Client: The target is a TcmI family type II polyketide cyclase from Actinomycetes.

Target sequence: MHRTLIVAKMAPSETEAVAKIFADSDASDLPHLIGVRRRTLFRFHELYFHLVEADQDITPDLYKARSHPLYAEINTRLAEHIRPYDPAWREPKDAMAQPFYTWENDHA

Starting binder: QFSSKISKEVRANLELSAELYKKKKDKGELTERQINAAADDFESIGREYGDSGEDYKNYLKKTLSQ

This is the structural model for those sequences.
């Protein structure tokens, strides 16, 4: 299982709108085009965390999907609610947290 | 204009995405922030394909001005 964590800013009052935007998009083909198995959104104060779980690194398929109108639709809607954490942000990978420690309990 | 290097599928997708933004603009549903984000995204996509990001941004701007 590969994990991608996207970090950004979002006012606490916007959680319901953002959840609806993702619910609409997740009902489309877009998560399948990117290879998303699970999406979880977290808020902590004004911080937004978006955890994507997939069988492989989603970055290549995410970047390929960026031309797709389904991506344009959700990206446009999210732009009113989600702000870059770093003002130097230019593209999706600029918001991706770098993992630096992983532990996993082997039950098999 | 988009480069001939990109596939016909990617080109068609970018044209459809630009038309989606145009539809939103015509309905008054596209804010300046959303326009700037879309333009930056088109520029970034152009760079990813090794093309002129400015040409991709200009394609979107031209579509929105129609």
């Amino acid at each position: 299982m590969h994990r991608t964590l996207i970090v950004a800013k979002m006012a606490p009052s916007e959680t319901e709108a953002v959840a609806k935007i993702f619910a609409d998009s997740d009902a489309s083909d877009l998560p399948h085009l990117i290879g998303v198995r699970r999406r979880t959104l977290f808020r902590f104060h004004e911080l937004y965390f978006h955890l994507v779980e997939a069988d492989q690194d989603i970055t290549p398929d995410l970047y390929k999907a960026r031309s797709h109108p389904l991506y344009a639709e959700i990206n446009t809607r999210l732009a009113e609610h989600i702000r870059p954490y770093d003002p130097a942000w230019r593209e999706p990978k600029d918001a991706m947290a770098q993992p630096f420690y992983t532990w996993e309990n082997d039950h098999a | 204009q988009f480069s001939s290097k990109i596939s016909k599928e990617v080109r068609a997708n970018l044209e459809l995405s630009a038309e989606l933004y145009k539809k939103k603009k015509d309905k008054g549903e596209l804010t300046e922030r959303q326009i700037n984000a879309a333009a930056d995204d088109f520029e970034s996509i152009g760079r990813e394909y090794g093309d002129s990001g400015e040409d991709y941004k200009n394609y979107l701007k031209k579509t929105l001005s129609q």

Consultant: Every structure and binding effect described here comes from a computational prediction, not a laboratory test.

Client: Which direction does the predicted affinity move with S17A and E48Q?

Consultant: Upward, so this mutant becomes the baseline. The binder's E48 lies against target Y63, near the like-charged E91. Neutral Q48 keeps the packing and hydrogen-bonds to target R66 and the Y63 backbone. A17 gives up serine's hydrogen bond to the target's S67 backbone. Glutamine's new bonds may explain the gain, but neither change is tested alone.

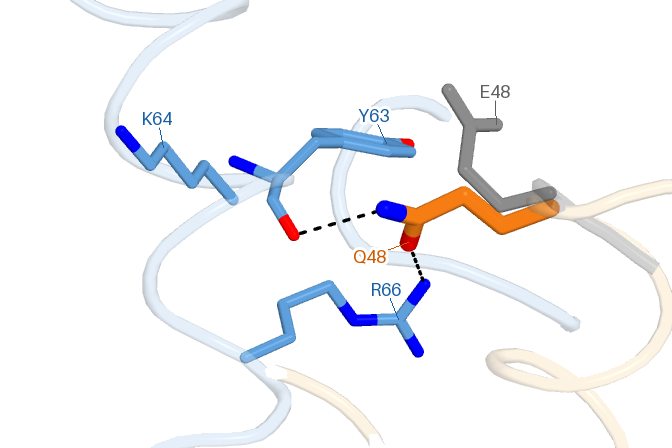
E48Q beside target Y63, K64 and R66, with the old side chain gray, the new one orange and target residues blue. Each close-up shows one of several predicted models, with close polar atoms joined by dashes; the description keeps to bonds found in a majority of the models.

Client: Is predicted binding lower or higher after T31H and R47Y?

Consultant: Lower. The binder's loop residue T31 hydrogen-bonds to target E80, which histidine only grazes. R47 sits near the similarly positive target R90, while tyrosine finds no lasting partner. The lost hydrogen bond is a plausible cause.

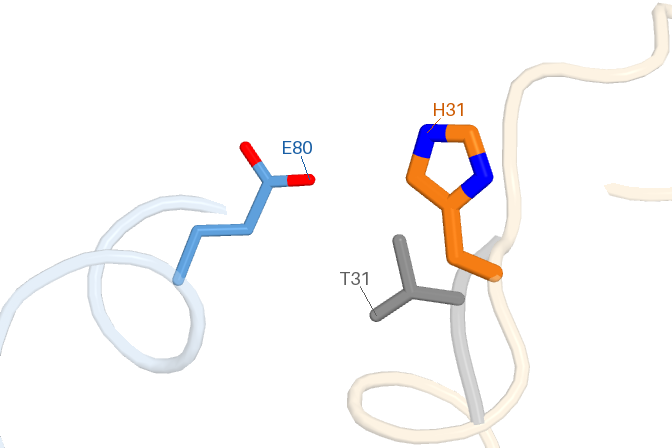
T31H beside target E80.

Client: I was wondering whether D41Y with I45Y makes a weaker binder in the predictions.

Consultant: Yes, much weaker. In the binder's second helix, D41 forms a salt bridge with target R66, and I45 rests against that arginine. Y41 instead bonds to the R66 backbone and touches R66 and Y71, while Y45 meets R66 and S67. Two large rings may crowd this spot.

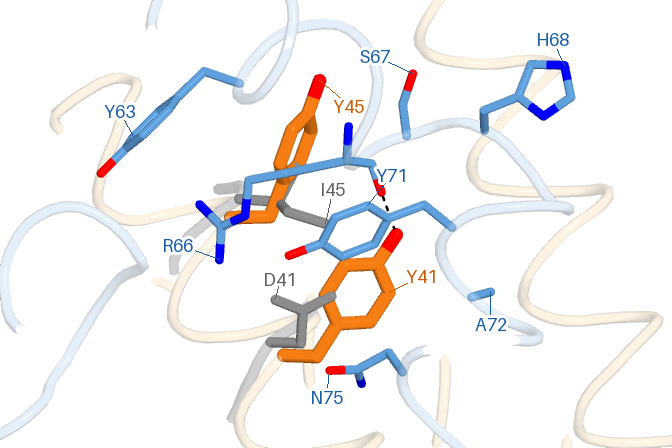
D41Y and I45Y around target R66, S67 and Y71.

Client: Which way does the modelled affinity go with K24P?

Consultant: Downward. K24, in the binder's first helix, pairs with target E73. Proline loses that salt bridge and tends to disrupt helices, so either effect could contribute. A new contact between binder R33 and target A79 does not compensate.

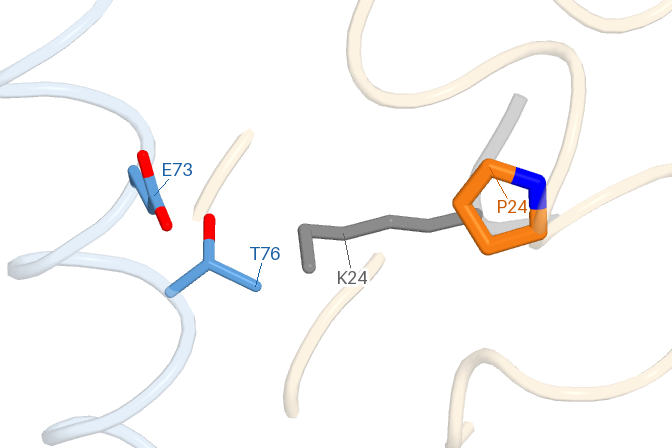
K24P near target E73 and T76.

Client: Is computed binding lower or higher after N13T and Y21Q?

Consultant: Far lower. The binder's N13 nestles against target S67, H68 and P69, while Y21 covers A72 and T76 and hydrogen-bonds to T76. The mutant cannot be placed reliably on the target, so its contacts are unknown and either change could be responsible.

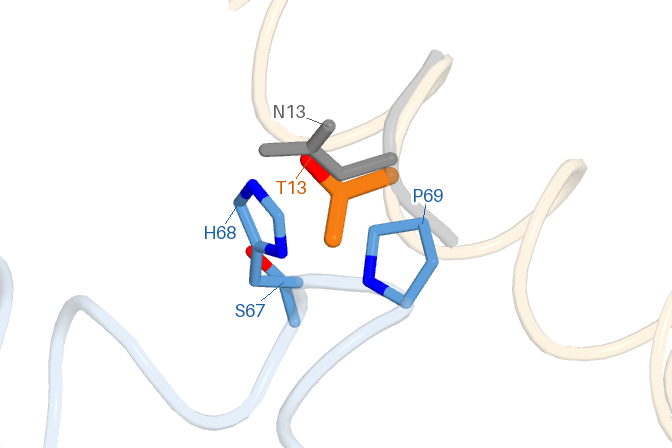
N13T laid onto the baseline's pose, beside target S67, H68 and P69.

Client: Might you tell me whether D41L is expected to weaken binding?

Consultant: It is predicted to strengthen it, and joins the baseline. Binder position 41 trades its salt bridge with target R66 for packing against Y71, A72 and N75. This lone change suggests that a medium-sized nonpolar side chain suits the patch better than a charge.

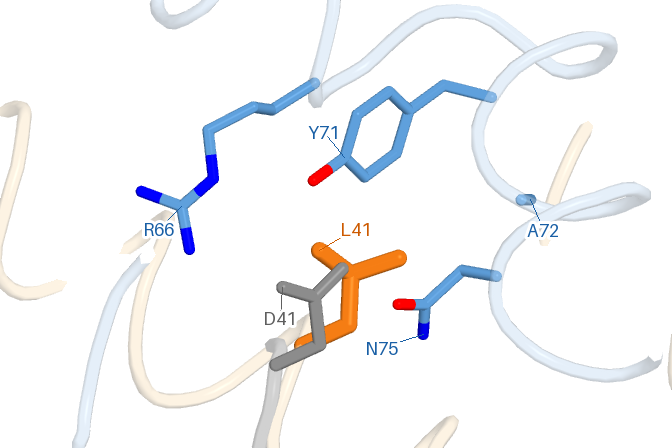
D41L among target R66, Y71, A72 and N75.

Client: Where does the predicted affinity move with L16F and I45A?

Consultant: Sharply downward. Binder residue 16 touches target P69 as either leucine or phenylalanine, but alanine at 45 loses isoleucine's contact with target R66. That missing support may be the cost, though the larger ring could also matter.

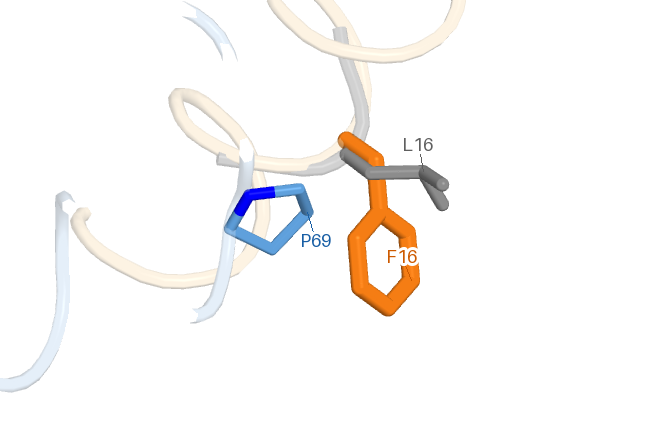
L16F beside target P69.

Client: Is modelled binding lower or higher after A17F?

Consultant: Much lower. The binder's A17 only brushes target S67, P69 and A72. Phenylalanine presses on all three and H68, and binder L41 gains contact with R66. However, binder N13, L14 and L16 lose their contacts with target H68, S67 and P69, respectively. The ring probably wedges the first helix away.

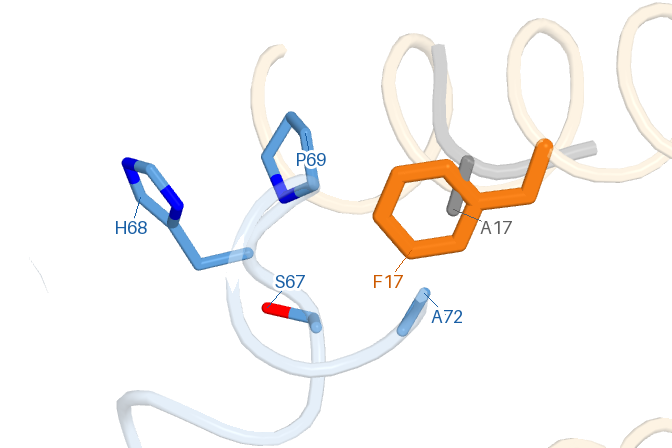
A17F against target S67, H68, P69 and A72.

Client: I was wondering whether A17I with A37V gives a weaker predicted binder.

Consultant: Yes, far weaker, with no dependable bound arrangement. Both binder alanines lightly touch the target, A17 around P69 and A37 at N75 and A79. Branched side chains may not fit these gaps, and they favor helices less than alanine does.

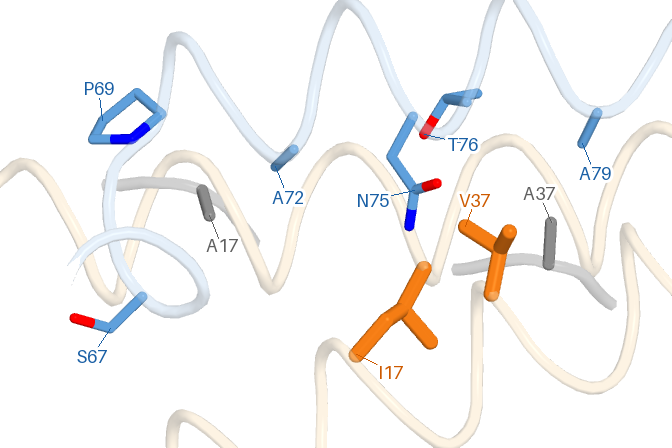
A17I and A37V near target S67, P69, A72, N75 and A79.

Client: Which direction does the computed affinity take with V10L and S44F?

Consultant: Steeply downward. Binder residue 10 skims target S67 either way. F44 replaces serine's hydrogen bond to target R66 with packing on Y63, R66 and E91. Other contacts shift: binder N13 and L14 leave target S67, and I45 moves from R66 to S67. The ring may disturb how both helices sit.

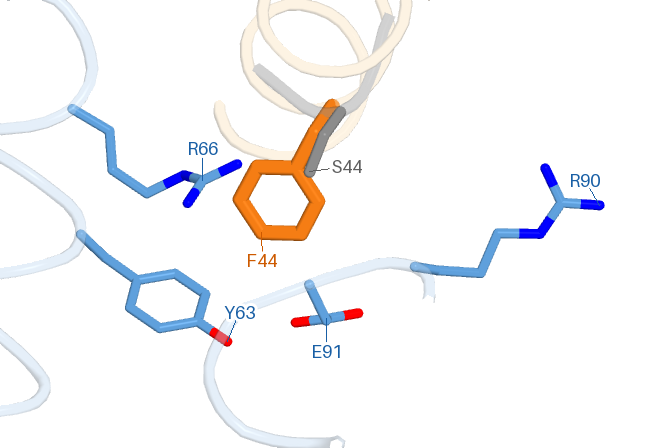
S44F among target Y63, R66, R90 and E91.

Client: Is predicted binding lower or higher after L14M and A37S?

Consultant: Neither; essentially the same, so the baseline stays. The binder's M14 keeps leucine's contact with target S67, and S37 adds a hydrogen bond to target N75. Binder L41 and S44 also gain contacts with target R66. The additions bring no evident benefit, perhaps because polar groups must give up bonds to water.

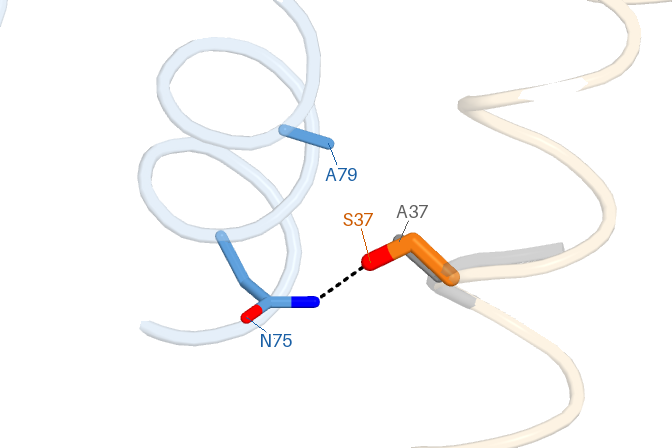
A37S beside target N75 and A79.

Client: Could you tell me whether I6L with V10I weakens the modelled binding?

Consultant: It strengthens it, and both changes enter the baseline. Binder loop residue 6 has no persistent target contact before or after. V10 only skims target S67, whereas I10 rests on K64, and binder E9 gains a salt bridge to that lysine. This extension of the interface may explain the gain, though L6 could help indirectly.

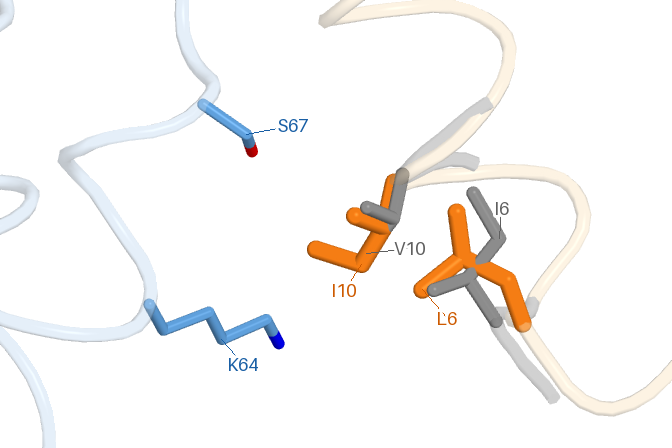
V10I and I6L, with target K64 and S67.

Client: Which way does the expected affinity move with S3L and D26K?

Consultant: Far downward. Neither binder position, 3 in the opening loop or 26 in the first helix, holds a target contact before or after. The contacts do not explain this result.

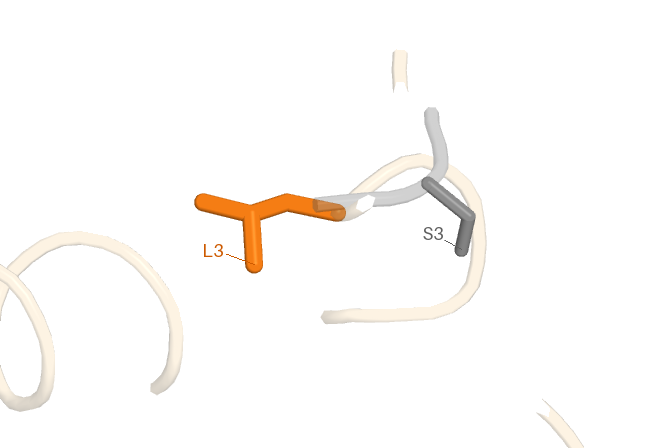
S3L, with no target residue close enough to draw.

Client: Is computed binding lower or higher after L16E and Y56V?

Consultant: Lower. The binder's E16 touches target P69 just as leucine does, and residue 56, in the third helix, makes no lasting target contact in either form. Yet the bridge from binder E9 to target K64 disappears, so the effect may be indirect.

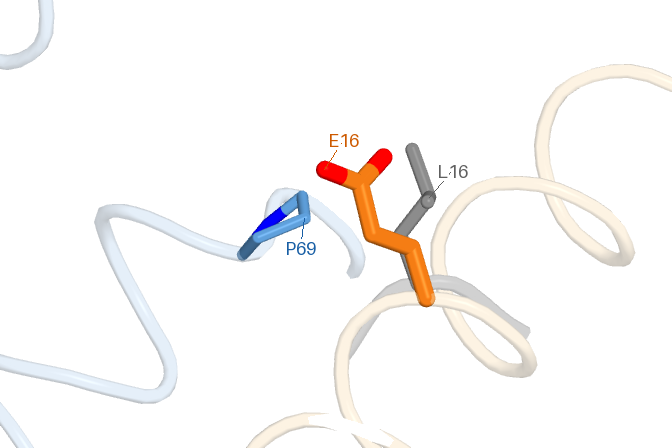
L16E next to target P69.

Client: I was wondering whether L41N with Q48E is predicted to make a weaker binder.

Consultant: Yes, a weaker one. In the baseline, binder L41 lies against target R66, Y71 and N75; asparagine swaps that for a hydrogen bond to the R66 backbone. Binder E48 still touches target Y63, but exchanges glutamine's hydrogen bonds for a salt bridge with R66. Again, a charge pair with R66 seems no substitute for packing and neutral bonds.

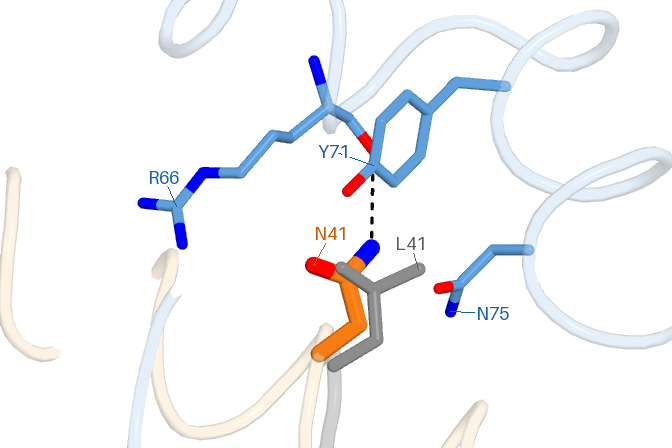
L41N beside target R66, Y71 and N75.

Client: Which direction does the modelled affinity move with T31S and N36Q?

Consultant: Nowhere; it stays about level, and the baseline stands. The binder's S31 preserves threonine's hydrogen bond to target E80 without its packing, while residue 36 has no regular target partner either way. The hydroxyl appears to be what counts at 31.

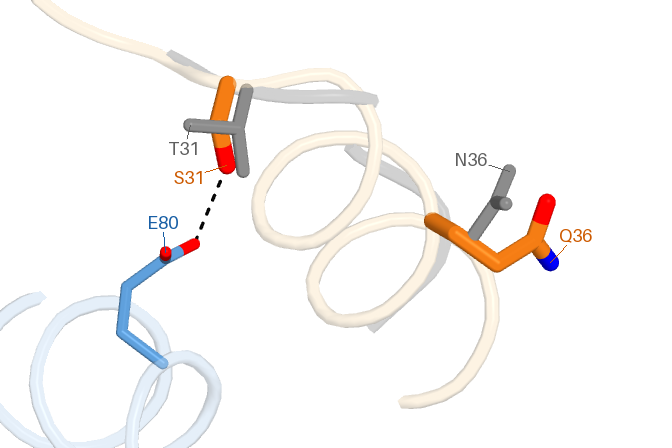
T31S and N36Q, with target E80.

Client: Is predicted binding lower or higher after L16E and S52N?

Consultant: Neither; about equal, so these changes are not kept. Binder E16 still meets target P69, and loop residue 52 stays out of steady contact. Binder I10 and N13 gain contacts with target S67, and L20 with E73, to no net effect. Glutamate seems tolerated at 16, which points toward Y56V in the earlier loss.

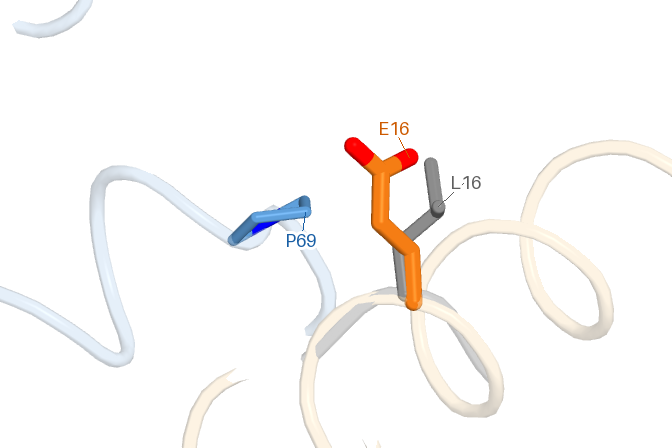
L16E alongside target P69.

Client: Which design is best overall?

Consultant: The baseline carrying I6L, V10I, S17A, D41L and E48Q. It is predicted to bind far better than the starting design, with a confidently modelled interface.

Final binder: QFSSKLSKEIRANLELAAELYKKKKDKGELTERQINAAADLFESIGRQYGDSGEDYKNYLKKTLSQ

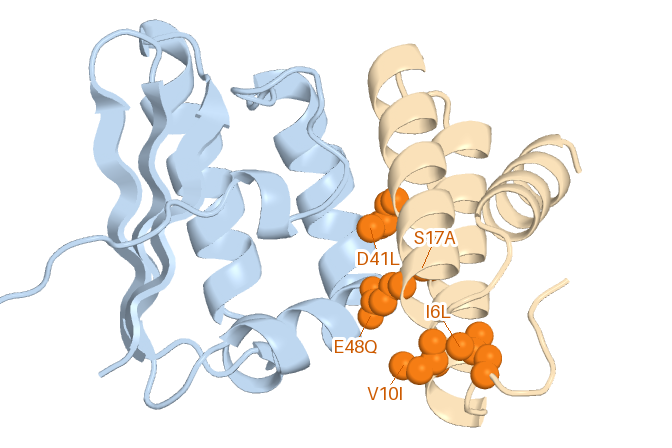
The final complex, with the target pale blue, the binder pale orange and the changed side chains as orange spheres.

Client: What does this target want from a binder?

Consultant: The predictions favor two helices lying along the target's stretch from Y63 to E80. On the binder's first helix, they favor I10 and an acidic E9 at target K64, a small residue at 17, N13 and Y21 kept against target P69 and T76, and K24 opposite E73. In the binder's loop, a hydroxyl at 31 suits target E80.

On the second helix, they favor leucine at 41 against target Y71 and N75, with small polar S44, nonpolar I45 and neutral Q48 around target R66. Only the changes D41L, A17F and K24P are tested alone, so the other preferences are less certain.

The predictions argue against bulk at binder position 17, proline at 24 and, more tentatively, aromatic rings at 41, 44 and 45. They also suggest caution away from the interface, where changes can be costly without touching the target.